Q: Which surface of the target does the binder cover?

A: The target is a DUF5063 domain-containing protein from Methylococcus. The binder covers a helical patch of hydrophobic, aromatic and charged side chains, along with neighbouring loops and helices rich in acidic and small polar residues. All structures and outcomes here come from comparing computer predictions, not from measurements.

Q: The target sequence is: MKGCATSSVATSTSSPAQFAKIAEKFCRLVEGFARYEPQDWLALIARELGPLETAVRELAGRAGIGDYSMLADIEQRHRMYVELKTFLDGMDDYWTEADLEAGDGVMTGSLSDNVTEIYFALKRGLAHWNKGPAEAGAAVGEWLSGFEVNWGYHLANLRSQLKHKATLH

The starting binder, a 67-residue minibinder, is: MTKEEKALRKIYKLVKKRQVFQAISIAHKELGLPLEKVFKIFDDVYDAKDKNPEQEIVERLKKLKNS

Folding the sequences together gives this model.
Amino acid sequence: MKGCATSSVATSTSSPAQFAKIAEKFCRLVEGFARYEPQDWLALIARELGPLETAVRELAGRAGIGDYSMLADIEQRHRMYVELKTFLDGMDDYWTEADLEAGDGVMTGSLSDNVTEIYFALKRGLAHWNKGPAEAGAAVGEWLSGFEVNWGYHLANLRSQLKHKATLH
Amino acid sequence: MTKEEKALRKIYKLVKKRQVFQAISIAHKELGLPLEKVFKIFDDVYDAKDKNPEQEIVERLKKLKNS
């Protein structure tokens, strides 16, 4: 029974509330991309990835009921992808290890794709979260289900690639 | 490989990696297909829950290109 920490509502942050704060910060950074030079923005994004991963792994709860929709809001998600790709320009595309091993000249890595997929997954859960405590379980379920099916993959790829770029400097 | 074949190969790899919106952009910009029709192909394939969405998407994009 987790009821022993009822005072946490007044003085401390629960795991879902802490995740929501980190998710909101990440989403604001993505929404505000045009305020930054691309390299500065990527450095800020990179700083948020560790805390985001730690917070999602600390969530207590079940994956959401039903399907994670891969293509919900397909036009909006594609529009953000295109905007971020344009903003990042030559910094967006990268060779994955699998691409290099295949040797077929096909580059598949994209920072904007990774960021877009994380962003919309967080926003979907925040839509539930922002409706109030009755929706908190749905928010957590959405975040955990999406992490398992999709945005966890993108987070790992993004984190690895931005760490790689940092070590080359 | 022709430009079309290279674009379709890239789309196949991207869908297999769950990089769907990059694949959509390649279909639009490199194959010259209308976004609305590309969106519908992706929606239909994922709604059908095909076990090989990458193959089905490439086949439908080829058909649209040749129509």

True or false: L14A/R18E/F39G would outperform the parent, meaning the best design so far.

A: In the parent, binder L14 rests on target T108, binder R18 grazes target N150 and H154, and binder F39, in helix 3, lies against target I74, E75 and H78. False: the design is predicted to underperform by far, with no reliable binding pose. Losing the aromatic ring to a helix-weakening glycine is a plausible cause, but the replacements cannot be judged separately.

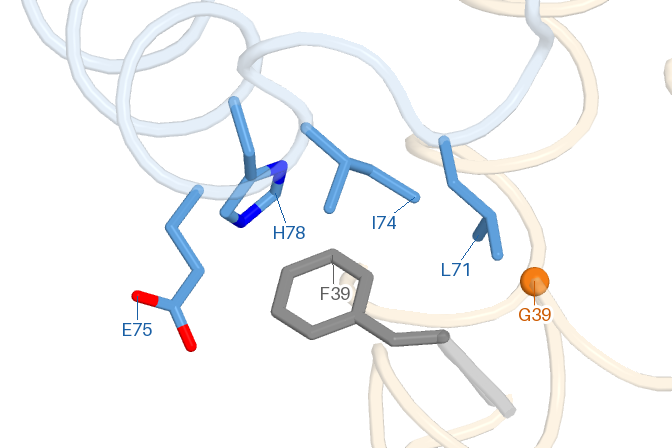
Binder F39G beside target L71, I74, E75 and H78, with the old side chain gray, the new one orange and target residues blue. Throughout, dashed lines are the polar contacts of just the one model drawn; the text counts only contacts that most of the models share.

Q: I'm worried K10L/F39D/F42Y might wreck binding. Besides F39, it alters binder K10, which touches target V106, and binder F42, which brushes target I74. Should I be?

A: Yes, binding is predicted to worsen greatly, and the binder's placement becomes uncertain. Aspartate would put a negative charge near target E75 and remove hydrophobic cover from I74, though the other replacements may contribute.

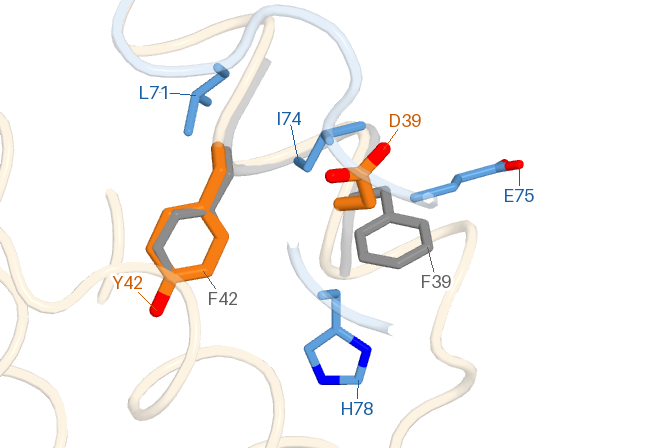
Binder F39D/F42Y laid onto the parent's pose, near target L71, I74, E75 and H78.

Q: Binder S25, in helix 2, hydrogen-bonds to target H78. Does S25L lose or gain affinity?

A: It loses a great deal of predicted affinity, and no convincing complex forms. Leucine cannot make that bond and, perhaps more importantly, may be too bulky for the space serine occupies.

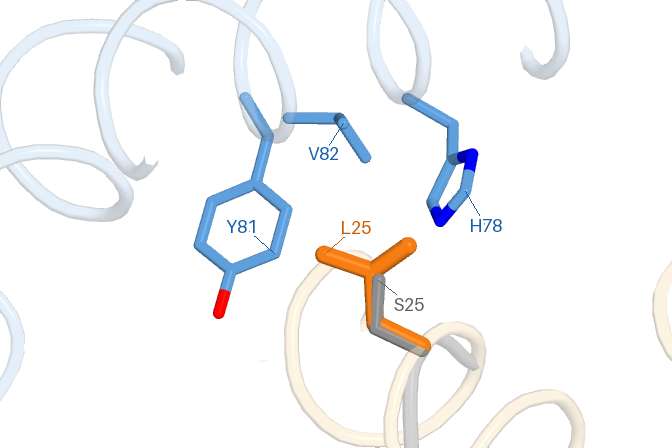
Binder S25L with target H78, Y81 and V82.

Q: Binder R9, in helix 1, forms a salt bridge with target D104. Should R9N go into the affinity-maturation round?

A: It is optional, since predicted binding is about the same. Asparagine only skims target D104 and V106, so the bridge seems dispensable, as ion pairs exposed to water often are. The parent keeps R9.

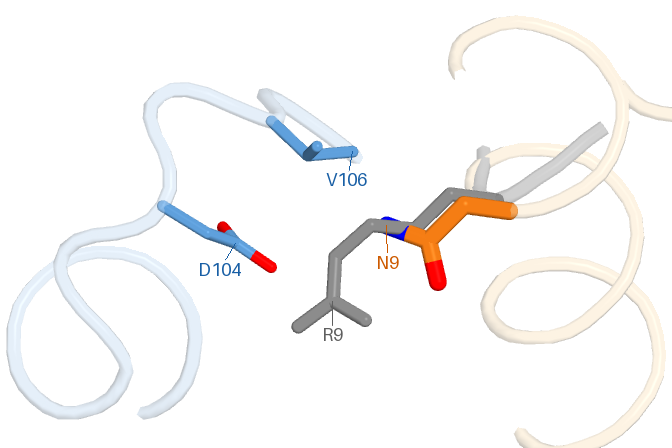
Binder R9N with target D104 and V106.

Q: Binder I24, in helix 2, nestles against target I74 and H78. True or false: I24T would outperform the parent.

A: False, it is predicted to underperform. Threonine makes no lasting target contact. Binder Q19, Q22 and S25 gain some packing, but binder K17 loses its bonds to target T96 and D99, and binder Q19 its bond to the target T108 backbone. The smaller, more polar side chain probably fills this spot poorly and lets the interface shift.

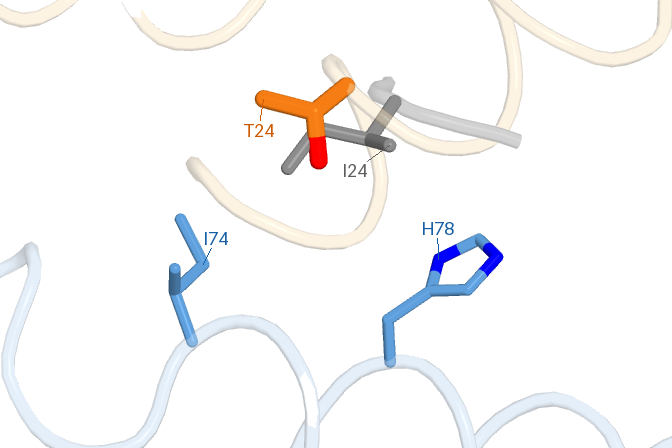
Binder I24T with target I74 and H78.

Q: I24W puts a large ring against that same target pair. Should I worry about binding?

A: Yes, it is expected to worsen sharply, with no dependable pose. Tryptophan is probably too big. Taken with threonine, this suggests the position needs both hydrophobic character and a moderate size.

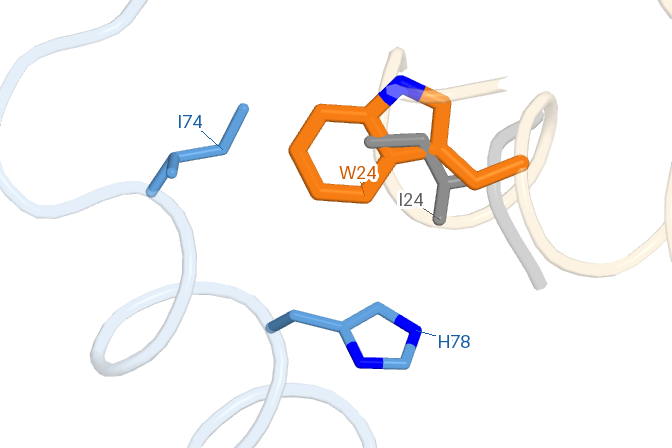
Binder I24W with target I74 and H78.

Q: Does L14P, at the helix 1 leucine resting on target T108, lose or gain affinity?

A: It loses heavily in the prediction, and the binder finds no clear docking position. Proline lacks the backbone hydrogen-bond donor that a helix relies on, so it may distort helix 1 as well as removing leucine's packing.

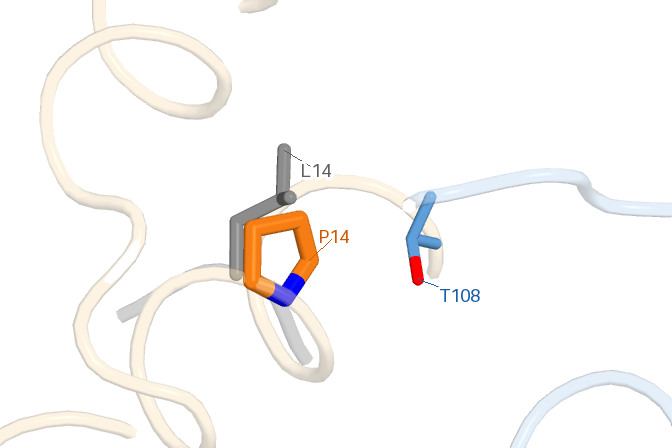
Binder L14P with target T108.

Q: Binder F21, in helix 2, sits among target I74, R77, H78, Y81 and E117. Should F21R go into affinity maturation?

A: Yes, it is predicted to boost binding, and this design becomes the parent. Arginine forms a salt bridge with target E117, hydrogen-bonds to the M70 backbone and lies along R77, Y81, D113 and E117. Its long stem probably preserves packing while its tip satisfies polar groups that phenylalanine cannot. That apparently outweighs the nearby positive charge of target R77 and the loss of the contacts binder I24 and S25 make with target H78.

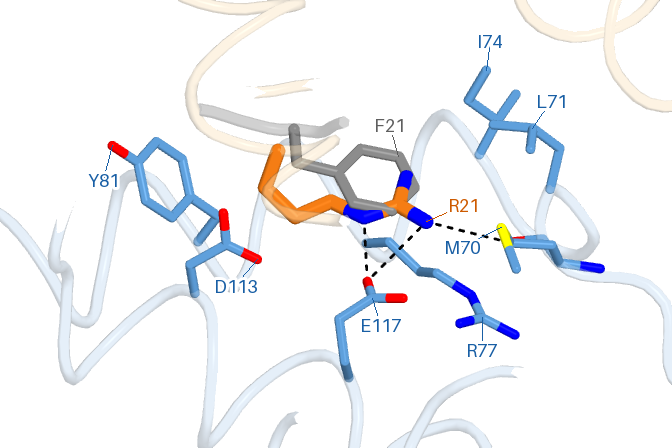
Binder F21R among target M70, R77, Y81, D113 and E117.

Q: Binder F39 still covers target I74, E75 and H78. True or false: F39Y would outperform the new parent.

A: False, it is predicted to fall far short. Tyrosine touches the same residues, while binder R21 loses its packing against target D113. The added hydroxyl may be costly to bury, but the contacts do not explain so large a drop.

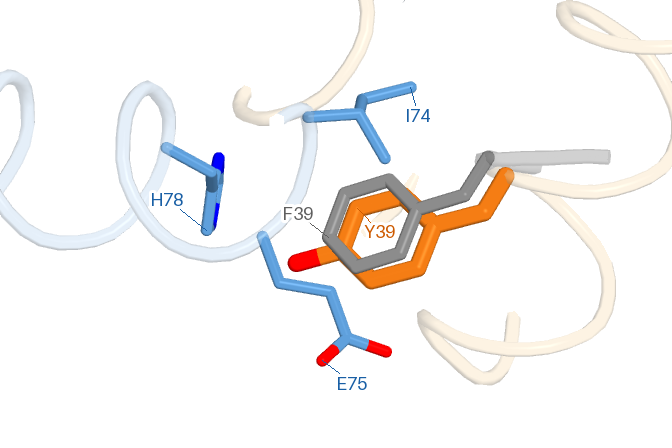
Binder F39Y with target I74, E75 and H78.

Q: Binder L35, in helix 3, leans on target H78. I'm worried L35S might wreck binding. Should I be?

A: Yes, modelled binding is far worse, and no trustworthy pose emerges. Serine is probably too short and polar to cover the histidine ring as leucine does.

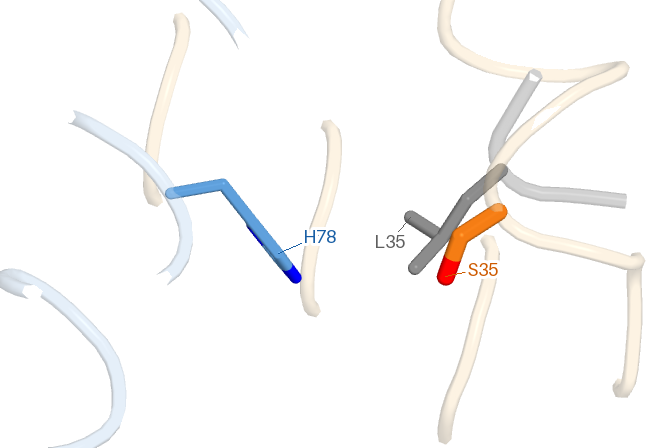
Binder L35S with target H78.

Q: In the binder's loop, R18 hydrogen-bonds to the target V149 backbone, and Q19 now just grazes target T108, S110 and D113. Binder F42 brushes target L71 and I74. Does R18M/Q19L/F42I lose or gain affinity?

A: The prediction is a large loss, without a well-defined complex. Hydrophobic loop residues may suit this polar surface badly, and isoleucine may disturb packing around helix 3. Their shares cannot be separated here.

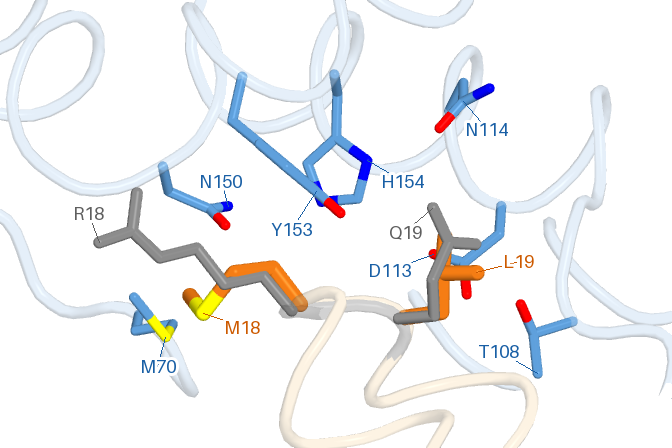
Binder R18M/Q19L laid onto the parent's pose, near target T108, D113, N150, Y153 and H154.

Q: Should F42L alone go into affinity maturation, given that light contact with target L71 and I74?

A: No, it is predicted to undermine binding. Leucine keeps no steady hold on the target. The phenylalanine ring may supply useful reach or brace neighbouring binder side chains, so even a marginal contact can mark a useful residue.

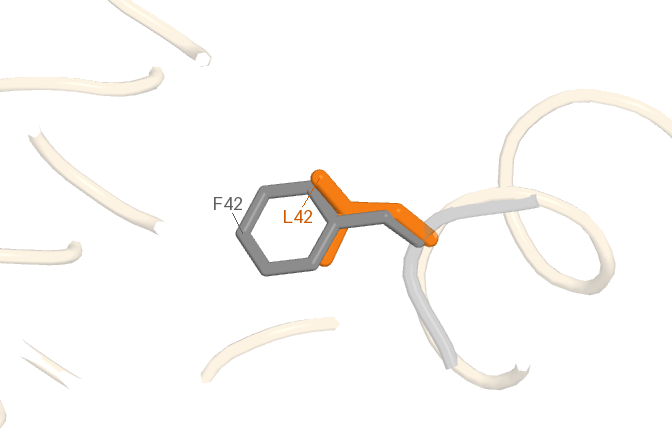
Binder F42L, with the parent laid onto the new pose and no target residue close enough to draw.

Q: Binder Q22, in helix 2, touches target Y81, S110 and D113 and hydrogen-bonds to the T108 backbone. True or false: Q22H would outperform the parent.

A: False, the two are predicted to tie. Histidine keeps the bond to target T108 and the packing against Y81 and S110, while the backbone at binder positions 21 and 22 bonds to target D113. It seems to do much the same job as glutamine, which stays.

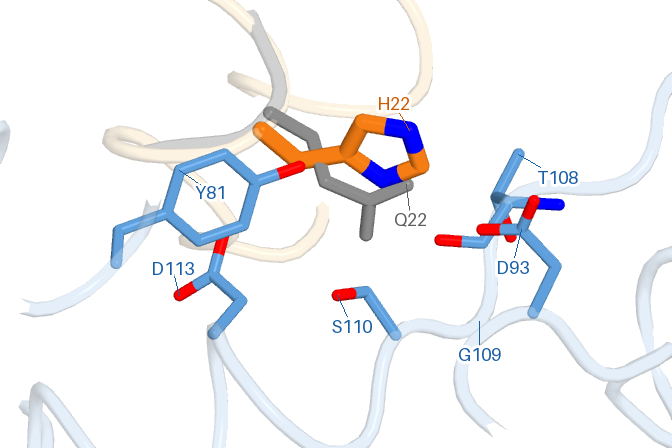
Binder Q22H with target Y81, T108, S110 and D113.

Q: Binder D43, in helix 3, hardly reaches target L71. Should I worry that D43Q might wreck binding?

A: No, it is expected to enhance binding, and it joins F21R in the parent. Glutamine settles against target L71 and I74, and binder K49 gains a salt bridge with target D67. A longer, neutral side chain probably suits these hydrophobic neighbours better than a short, charged one.

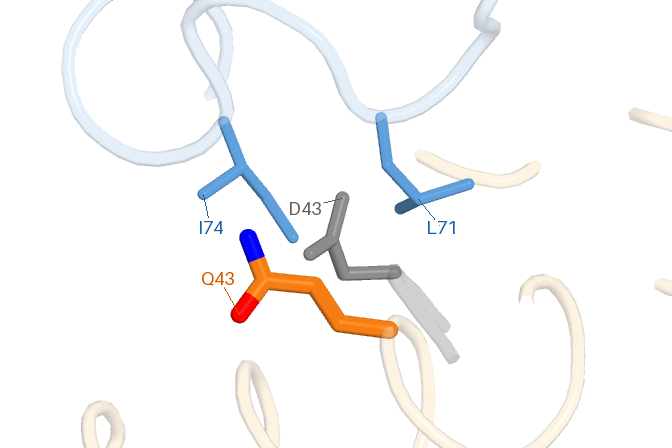
Binder D43Q with target L71 and I74.

Q: Does K49R, at the binder loop residue now paired with target D67, lose or gain affinity?

A: Neither, according to the prediction, so K49 stays. Arginine has no persistent target contact. Binder R9 also lets go of target D104, and binder Q43 of target L71. The tie suggests that the bridge to target D67 is not the main benefit of D43Q.

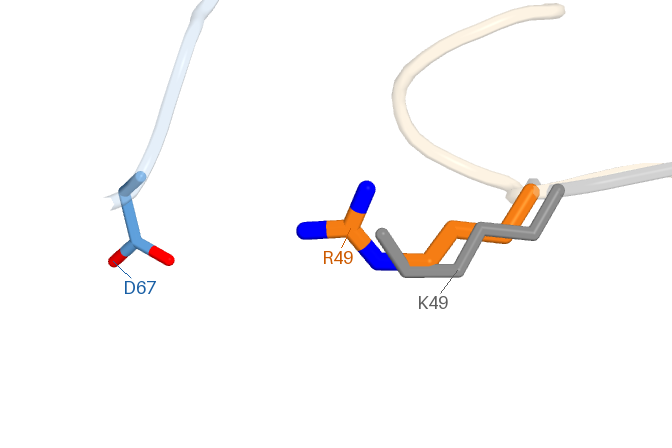
Binder K49R with target D67.

Q: Binder K13 pairs with target D104 and touches V106. Binder K17 bonds to target T96, T108 and D99, and binder R18 to the target V149 backbone. Should K13R/K17N/R18Q go into affinity maturation?

A: Yes, computed binding improves, and all three enter the parent. Binder R13 bridges target D99 and D104 while still touching V106. Binder N17 hydrogen-bonds to target T108 and, through its own backbone, Y153. Binder Q18 bonds to target N150, rests on Y153 and uses its backbone to bond to H154. Binder R9 loses its bridge to target D104. The broader polar network probably helps, but no single replacement can take the credit.

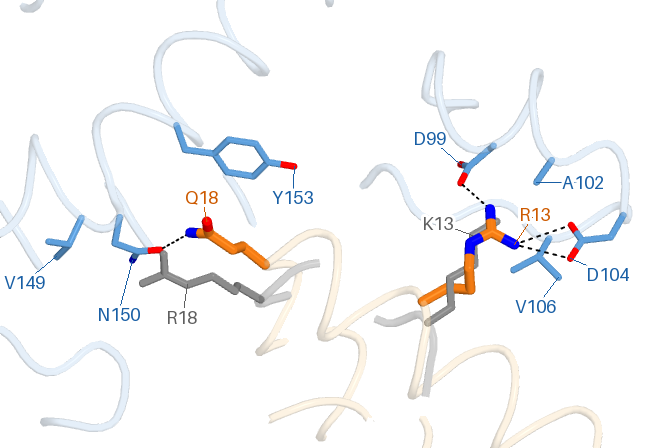
Binder K13R/R18Q with target D99, D104, V106, V149, N150 and Y153.

Q: Binder L14 contacts target T108, binder I24 meets target I74, and binder F39 covers target I74, E75 and H78. True or false: L14R/I24F/F39I would outperform this parent.

A: False, it is predicted to do far worse, with no credible pose. Added charge at binder position 14, extra bulk at 24 and the missing ring at 39 could each spoil the fit.

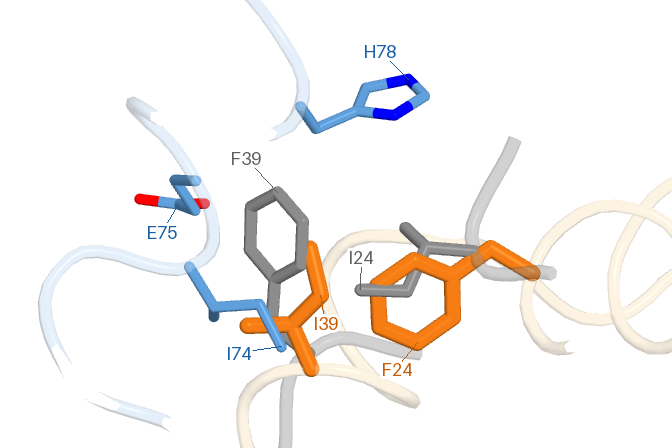
Binder I24F/F39I with target I74, E75 and H78.

Q: What about F39Y on this parent, where the ring still lies against target I74, E75 and H78? Should I worry?

A: Yes, binding is again predicted to worsen greatly. Tyrosine keeps those neighbours. Binder R13 and Q19 gain hydrogen bonds to the target V106 backbone and N114 respectively, while binder N17 loses its bond to target T108 and binder Q22 its packing against target S110. The contacts offer no clear explanation, but the same result in two parents suggests the hydroxyl is poorly tolerated.

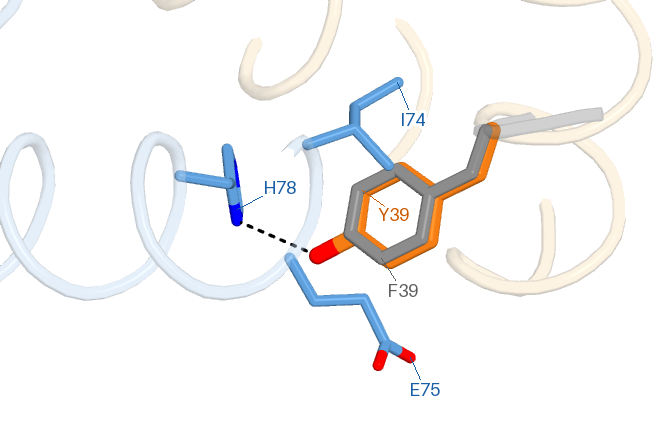
Binder F39Y beside target I74, E75 and H78.

Q: Which design is best overall?

A: The one carrying K13R/K17N/R18Q/F21R/D43Q. It is predicted to bind far better than the start, and its interface is modelled with confidence.

Its sequence is: MTKEEKALRKIYRLVKNQQVRQAISIAHKELGLPLEKVFKIFQDVYDAKDKNPEQEIVERLKKLKNS

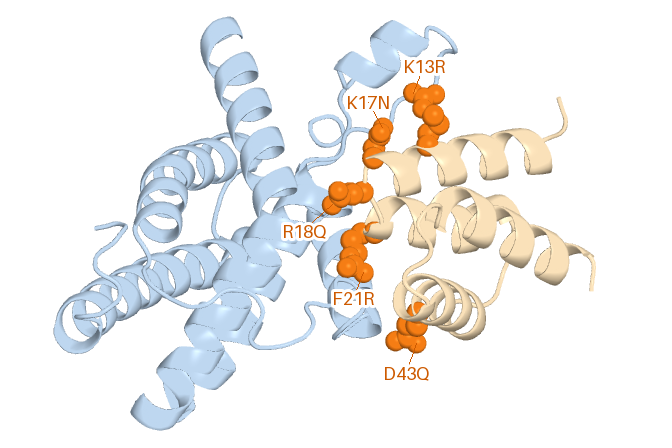
The whole final complex, with the target pale blue, the binder pale orange and side chains that differ from the start as orange spheres.

Q: What does this target want from a binder?

A: The predictions favor closely fitted hydrophobic side chains around target I74 and H78: binder I24, L35 and F39, with F42 alongside, a small S25, and neutral glutamine rather than aspartate at 43. At binder position 21, they favor arginine, which can both pack against target Y81 and pair with E117.

On the polar side, they favor binder R13, N17 and Q18 as a set, offering positive charge to target D99 and D104 and hydrogen bonds to T108, N150, Y153 and H154. Binder positions 9, 22 and 49 tolerate the polar alternatives tried.

They argue against proline at binder position 14, leucine's bulk at 25, shrinking 35 or 42, and making 24 either polar or much larger. At binder position 39, even an added hydroxyl is best avoided.